Scientist: The target is a muramidase from Lactococcus, with this sequence: MTKAILISGTENTGKTTAINNLYDYYTSKKGRKAKVLYKFPKHPNPKHPDISAILEYEVNSEKKLVVLISIGDSKDDIINQNNNIVDELKKRSKVTKDVDYWIFTSRTTRANYSTAISIATALDHDYTEYPTLDAYYKKLSSPFIKYSLSKINLINSLFIDNIISSEML

The starting minibinder is: MSKEEEFIRKIIKEYGSGDEVADSYLEELAEKLLKGEITEEEAIRKYVKVVRKEYKKRGGKDAEFQKKAFYLLLMILNAVEEIKKKQ

Predicted structure:
């Protein structure tokens, strides 16, 4: 049964970093020693760090599949990236139901967010959302708003540890 | 209770996350920060763990709770910093 995890947040709040940190965790020796079945782009590009990947690892003699998708700027990007992974799974004789963890990102703008929720819900009615923070989120009007970006970045970077620790069984 | 601690309590009351466990723990951490008993990074790490635990109890979809709790943390860290500048 697929577990869907949606990482949501405004531009430049560390969503892509979270996906890359998960990729590094899953593929590392200290993590899951996952085999990379698919990765785009094939070669690292620091100017465009977004990736999508299909990873396979083994726990207790059972193979697990993980999908990681870092999304670009639009609802069309979200749809296209998720559909491309479905196609890559099909090339490997797999379907979305074979995926144990489907982890992807969206912005919180109305069209992006509702599209991402639709995708997450279709994958997993009980999907989990992990929102990131930004320094300029004005829904929390407060006289103490002048936040340090370093504090926000620390909270968002600890986000990965929380996803890993809460979802890893 | 000191005037600084009362000020912190007022911020938590006004801008609370909606979760008594998370808000009470933040108050405890703020008191320790004011006393110099923990570092800011230690407080952040401890609070993030408690918020994750409460977030999971809430079904792992209550994004407003998680955002409110983390923005409340940022408010308290800033308030503690301002208090210490005046000491």
């Amino acid at each position: 049964m697929t577990k869907a995890i949606l990482i949501s947040g405004t531009e430049n709040t560390g969503k892509t970093t979270a996906i890359n940190n998960l990729y590094d965790y899953y593929t590392s020796k200290k993590g899951r020693k996952a085999k990379v079945l698919y990765k785009f782009p094939k070669h690292p590009n620091p100017k465009h760090p977004d990736i999508s990947a299909i990873l396979e690892y083994e726990v207790n003699s059972e193979k697990k599949l993980v999908v990681l998708i870092s999304i670009g700027d639009s609802k069309d990007d979200i749809i296209n990236q998720n559909n491309n992974i479905v196609d890559e799974l099909k090339k490997r004789s797999k379907v979305t139901k074979d995926v144990d963890y489907w982890i992807f990102t969206s912005r919180t703008t109305r069209a992006n967010y509702s599209t991402a929720i639709s995708i997450a819900t279709a994958l997993d009615h009980d999907y989990t959302e992990y929102p990131t923070l930004d320094a300029y989120y004005k829904k929390l009007s407060s006289p103490f708003i002048k936040y340090s970006l370093s504090k926000i970045n620390l909270i968002n970077s600890l986000f990965i540890d929380n996803i890993i620790s809460s979802e890893m069984l | 209770m000191s005037k600084e601690e009362e000020f912190i309590r007022k911020i938590i009351k006004e801008y609370g996350s909606g979760d008594e466990v998370a808000d009470s723990y933040l108050e405890e951490l703020a008191e320790k920060l004011l006393k110099g008993e923990i570092t800011e990074e230690e407080a952040i790490r401890k609070y993030v763990k408690v918020v994750r635990k409460e977030y999971k109890k809430r079904g792992g979809k209550d994004a407003e709770f998680q955002k409110k709790a983390f923005y409340l943390l940022l408010m308290i860290l800033n308030a503690v910093e301002e208090i210490k500048k005046k000491q």

Colleague: All structures and outcomes here come from computer predictions, so real binding may differ.

Scientist: The first trial combines Y71E, L74W and M75W in the binder's fourth helix. What do the original residues touch?

Colleague: On the target, whose residues here are all numbered above 100, Y71 lies against L133, Y137, L140 and Y147 and hydrogen-bonds to the D134 backbone. L74 meets Y147, K151, I152 and I155, while M75 meets S142 and F144. Predicted binding is far weaker, with no reliable placement of the binder. A charge and two bulky rings probably suit this largely hydrophobic surface poorly.

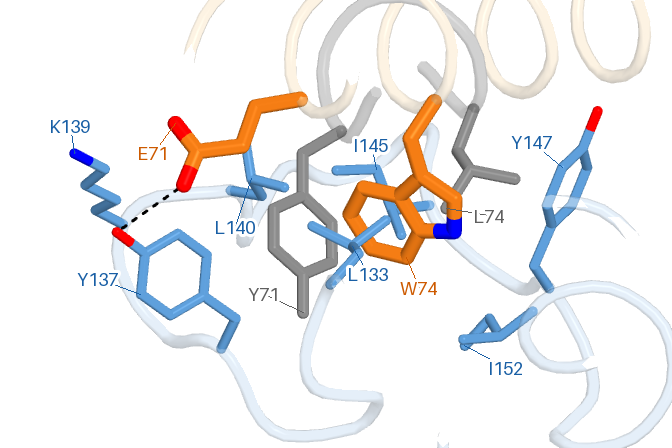
L74W and Y71E near target L133, Y137, Y147 and I152, with old side chains gray, new ones orange and target residues blue. In every panel, a dashed line is a polar contact in that particular model; the text counts only contacts that most of the models share.

Scientist: What about E40A and E41L in the third helix, with Q66G in the fourth?

Colleague: E40 forms a salt bridge with target K151, E41 grazes L154, and Q66 rests on P131. This ranks far worse, and the binder's position becomes uncertain. Alanine cannot keep the salt bridge and glycine tends to loosen helices, so either could contribute.

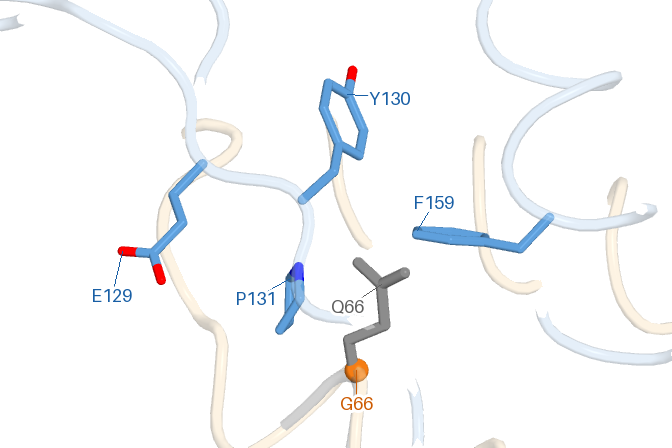
Q66G beside target E129, Y130, P131 and F159.

Scientist: And F7L, in the first helix, with Y71F?

Colleague: F7 touches target F144, and Y71 has that backbone hydrogen bond to D134. The pair is expected to hurt. L7 still reaches F144, but F71 loses the bond along with L140 and Y147, and binder M75 leaves F144. Despite some gains elsewhere, the missing hydroxyl may matter, though it isn't tested alone.

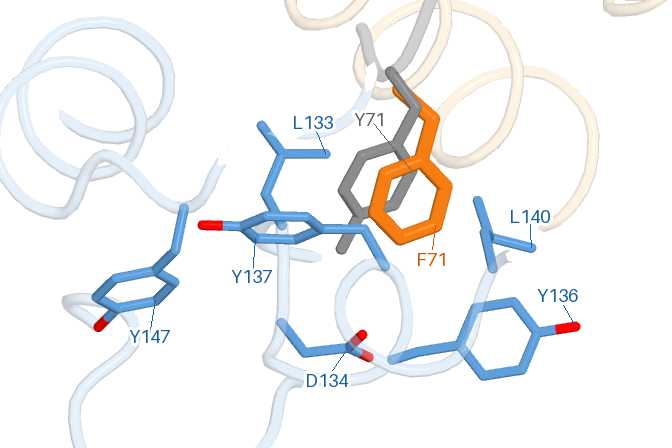
Y71F among target L133, D134, Y137, L140 and Y147.

Scientist: How does R45Q with L74M fare?

Colleague: R45, in the third helix, lies along target L158, and L74 sits among Y147, K151, I152 and I155. The variant ranks worse and has no dependable binding geometry. Flexible methionine may fill the site less well than leucine, or glutamine may cover less of L158.

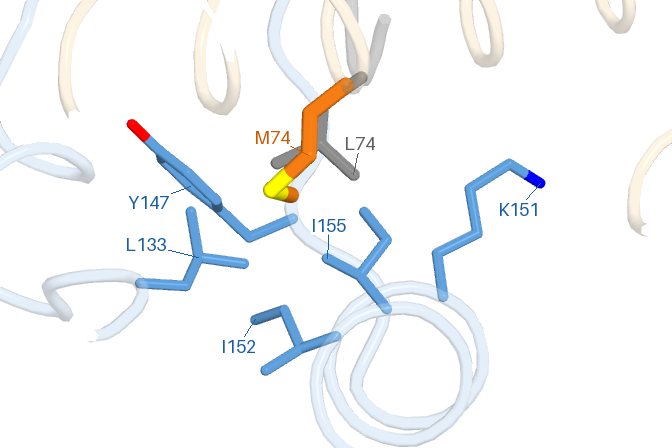
L74M near target Y147, K151, I152 and I155.

Scientist: Suppose the mutations are E40Y, A63D and L74A.

Colleague: E40 pairs with target K151, A63 in the fourth helix touches P131, and L74 occupies the site just described. Together they are predicted to impair binding greatly, leaving no trustworthy arrangement. Plausible costs are the lost salt bridge, a charge against proline, and a gap where leucine was.

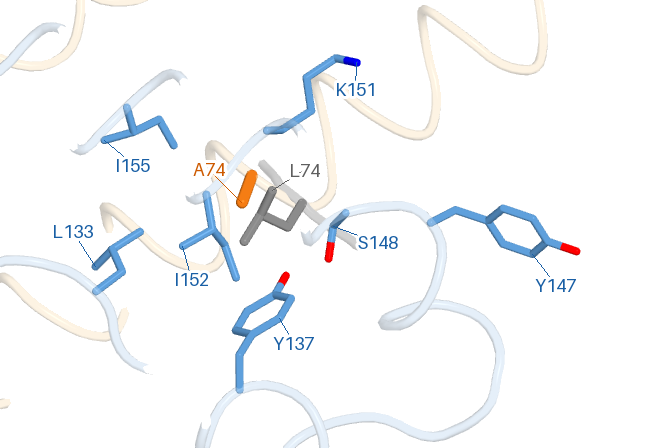
L74A near target Y147, K151, I152 and I155.

Scientist: What does K67D do alone?

Colleague: K67, in the fourth helix, leans on target Y137. With aspartate, predicted binding is weaker and the placement is unreliable. Lysine's long, partly hydrocarbon chain can lie along an aromatic ring, which a short, negative side chain probably cannot replace.

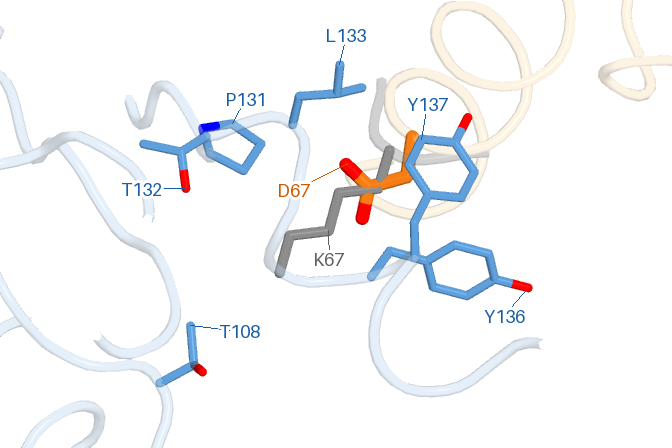
K67D near target P131, L133, Y136 and Y137.

Scientist: And K56L alone?

Colleague: K56, in the third helix, hydrogen-bonds to the backbone of target S166. The mutation ranks better, so this becomes the template, the design that further mutations build on. L56 only brushes T128, Y130 and S166, but binder V48 and Y55 now reach F159, while Y71 loses Y147. The benefit may come from the helix settling against F159.

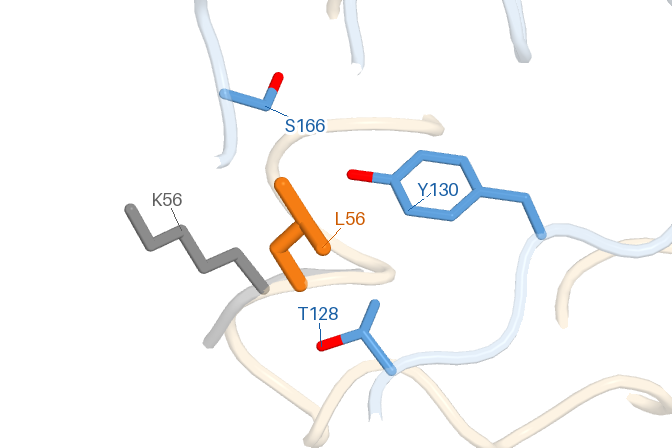
K56L beside target T128, Y130 and S166.

Scientist: Now take I44K, V48I and Y71I.

Colleague: In the third helix, I44 touches target L154 and V48 meets I155, L158 and F159. Y71 covers L133, Y137 and L140. The set is expected to hurt badly, and no clear binding mode emerges. It puts a charge by a leucine, enlarges a closely surrounded residue and removes an aromatic ring, any of which could be responsible.

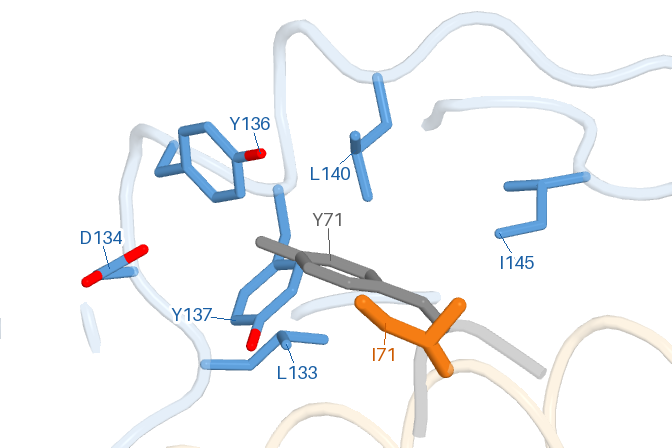
Y71I near target L133, D134, Y137 and L140.

Scientist: What happens with R45K, V48F and L77N?

Colleague: R45 and V48 share target L158, with V48 also on I155 and F159. L77, in the fourth helix, just skims K151. Predicted binding falls sharply, without a credible docked structure. Phenylalanine may crowd the space valine fits, and polar asparagine is a poor helix former.

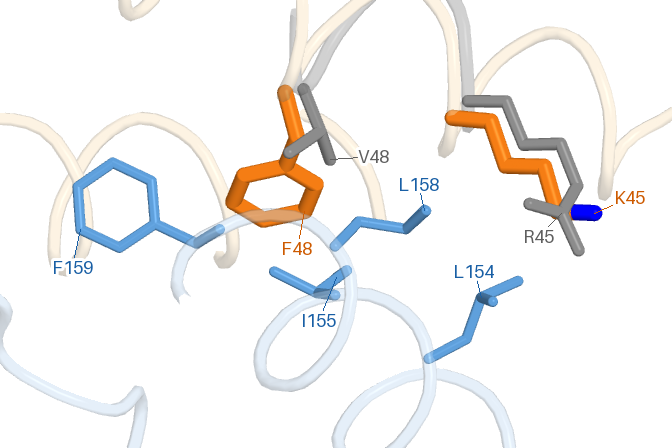
V48F and R45K, laid onto the earlier design's pose, beside target L154, I155, L158 and F159.

Scientist: How about K61S with Q66A?

Colleague: K61, in the loop before the fourth helix, touches target Y127 and hydrogen-bonds to the H125 backbone. Q66 meets P131 and F159 and bonds to the P131 backbone. This ranks better and becomes the template. Both hydrogen bonds go, but S61 keeps Y127, A66 keeps F159, and binder K67 gains P131 and L133. Alanine, unlike the earlier glycine, favors a helix and may let it sit closer, though neither mutation is isolated.

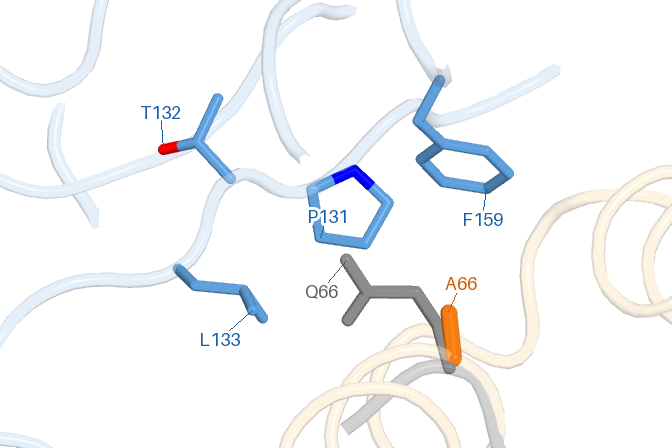
Q66A near target P131, L133 and F159.

Scientist: What does L77F do by itself?

Colleague: L77 has only a glancing contact with target K151. The mutation is predicted to impair binding severely. F77 reaches both K151 and I155, but binder E40 no longer lies against K151, and Y71 loses L140. The ring seems to gain its contacts by disturbing its neighbors.

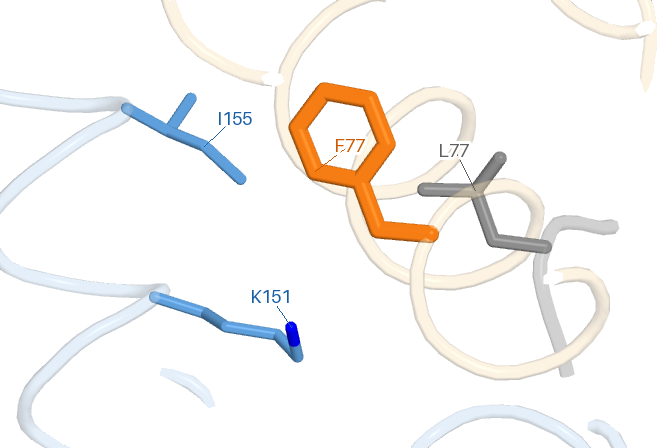
L77F beside target K151 and I155.

Scientist: And Y15F, K68L and F70L together?

Colleague: Y15, in the first helix, touches target S142. In the fourth, K68 has no consistent partner and F70 spans L133, I155 and F159. The result ranks far worse, and the binder shifts. F15 and L68 make no lasting contact, L70 misses L133, and binder Y55 loses its hydrogen bond to the E129 backbone. Leucine may be too small to bridge the patch that F70 covers.

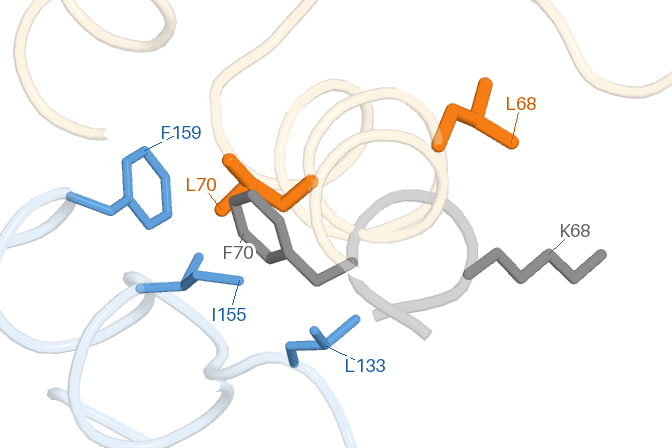
F70L and K68L, with target L133, I155 and F159.

Scientist: What about R52S with S61K, which restores the loop's lysine?

Colleague: R52, in the third helix, lies against target F159 and N162, and S61 against Y127. Predicted binding is weaker. K61 regains its bond to H125, but S52 keeps only F159, and binder K67 loses P131 and L133. Those losses might outweigh the gains here, but neither mutation can be blamed separately.

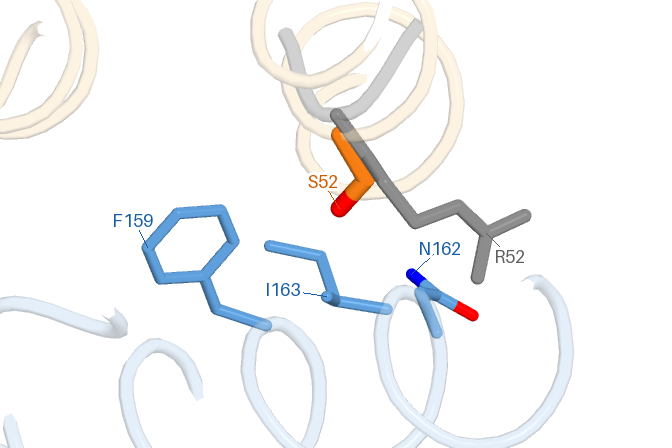
R52S near target F159, N162 and I163.

Scientist: Then S61K with L73I and L77I?

Colleague: S61 touches target Y127, while in the fourth helix L73 meets I155 and L77 grazes K151. These are expected to help, and all three enter the template. K61 bonds to the H125 backbone and touches D126 and Y127. I73 eases off I155, I77 settles against K151, and binder N78 bonds to the K146 backbone. Isoleucine may fit position 77 without phenylalanine's crowding, although the credit is shared.

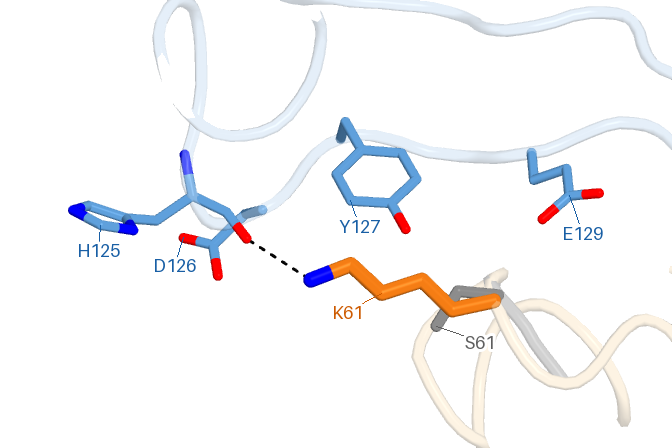
S61K beside target H125, D126, Y127 and E129.

Scientist: How does that template take R52S and I77F?

Colleague: R52 now touches target F159 and hydrogen-bonds to S166, and I77 rests on K151. The pair ranks worse. S52 keeps F159 but not the hydrogen bond, F77 still touches K151, and binder N78 loses its bond to K146. The ring is a reasonable suspect, given how it fared alone.

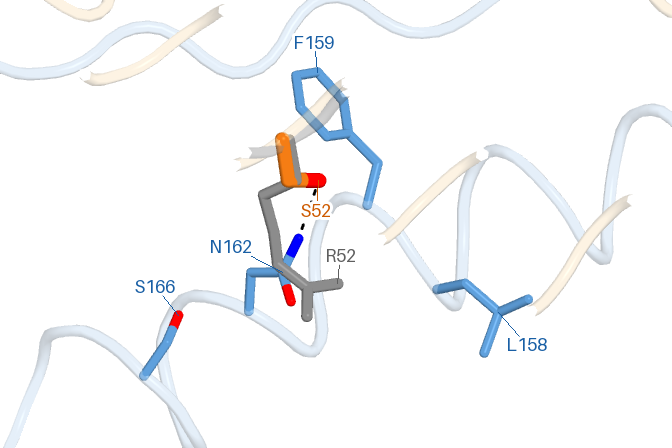
R52S near target L158, F159, N162 and S166.

Scientist: And R52S and I77F together with I73L?

Colleague: R52 and I77 start as before, and I73 lightly touches target I155. Predicted binding is much weaker than the template's. S52 again keeps only F159, L73 brushes I155, and F77 scarcely reaches K151. Since only I73L differs from the previous trial, isoleucine appears preferable in this background, though the contacts don't clearly show why.

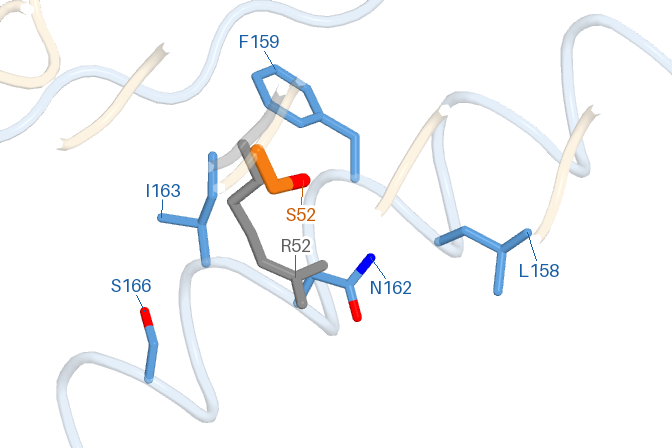
R52S with target F159, N162, I163 and S166.

Scientist: What comes of I44H, R45L and A63S?

Colleague: I44 meets target K151 and L154, R45 meets L158, and A63 meets P131. The combination ranks far worse. H44 trades K151 for I155 and L158, L45 hardly reaches L158, and S63 stays on P131. Binder R52 gains a salt bridge to E167, but Y55 loses F159 and M75 loses I145. Polar histidine may sit poorly on this hydrophobic stretch, and other contacts may suffer as the helix adjusts.

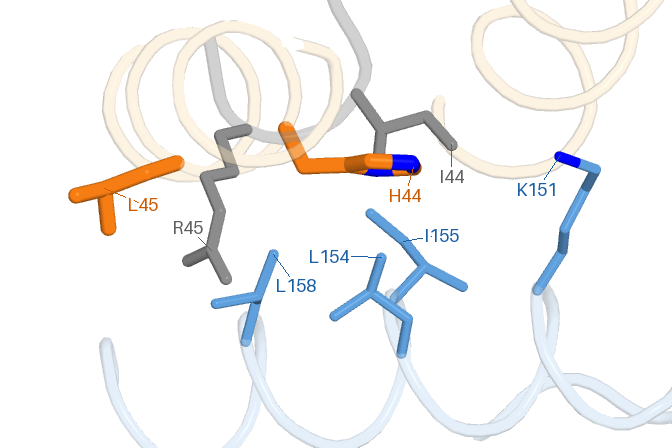
I44H and R45L beside target K151, L154, I155 and L158.

Scientist: And R52S with A63P and M75V?

Colleague: R52 touches target F159 and bonds to S166, A63 sits on P131, and M75 meets S142 and I145. This is predicted to improve binding and becomes the template. S52 keeps F159 and hydrogen-bonds to N162, P63 touches E129 and P131, and V75 nestles among L140, S142, F144 and I145, though binder Y71 loses L140. Proline may steady the start of its helix, and compact valine may suit the target's loop. R52S also appears in variants that rank worse, so its own value is unclear.

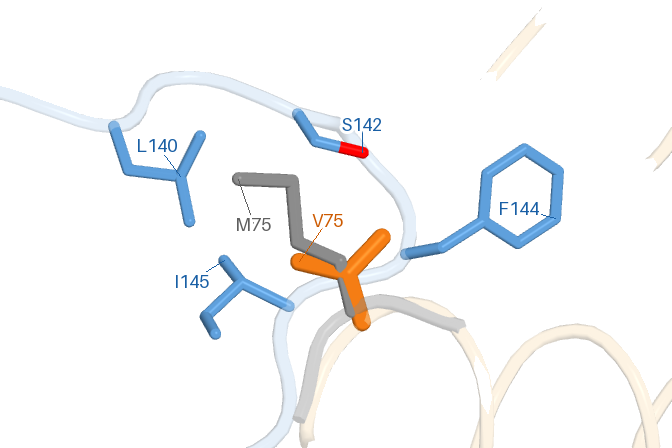
M75V among target L140, S142, F144 and I145.

Scientist: Which design is best overall?

Colleague: That one, which ranks far better than the start and has a confidently predicted interface. It carries R52S, K56L, A63P, Q66A, L73I, M75V and L77I, with lysine back at 61. Its sequence is: MSKEEEFIRKIIKEYGSGDEVADSYLEELAEKLLKGEITEEEAIRKYVKVVSKEYLKRGGKDPEFAKKAFYLILVIINAVEEIKKKQ

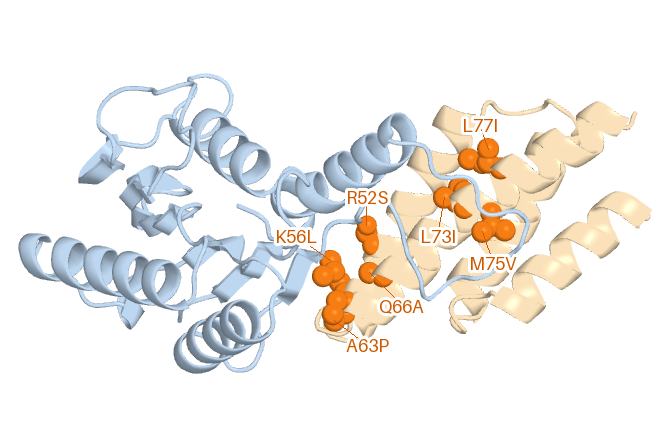
The final complex, with the target pale blue, the binder pale orange and side chains that differ from the start as orange spheres.

Scientist: So what does this target want from a binder?

Colleague: The predictions favor closely fitted hydrophobic side chains on the binder's third and fourth helices. I44, V48, F70, L74 and I77 cover the target helix from K151 to F159. Y71 supplies a ring for L133 and Y137 and a hydrogen bond to D134, while F7, I11, Y15 and V75 meet the loop around F144.

Around that core, they favor an acid at binder position 40 for target K151, a long side chain at 67 for Y137, and hydrogen bonds from Y55, G60 and K61 to the target backbone at E129 and H125. Leucine at 56 is preferred to lysine, and compact residues are accommodated at 52, 63 and 66.

The clearest things to avoid are phenylalanine at 77 and aspartate at 67, each tested alone. Grouped mutations also argue, less firmly, against charged or polar replacements in the core, extra bulk at 48, and changes to F70, Y71 or L74.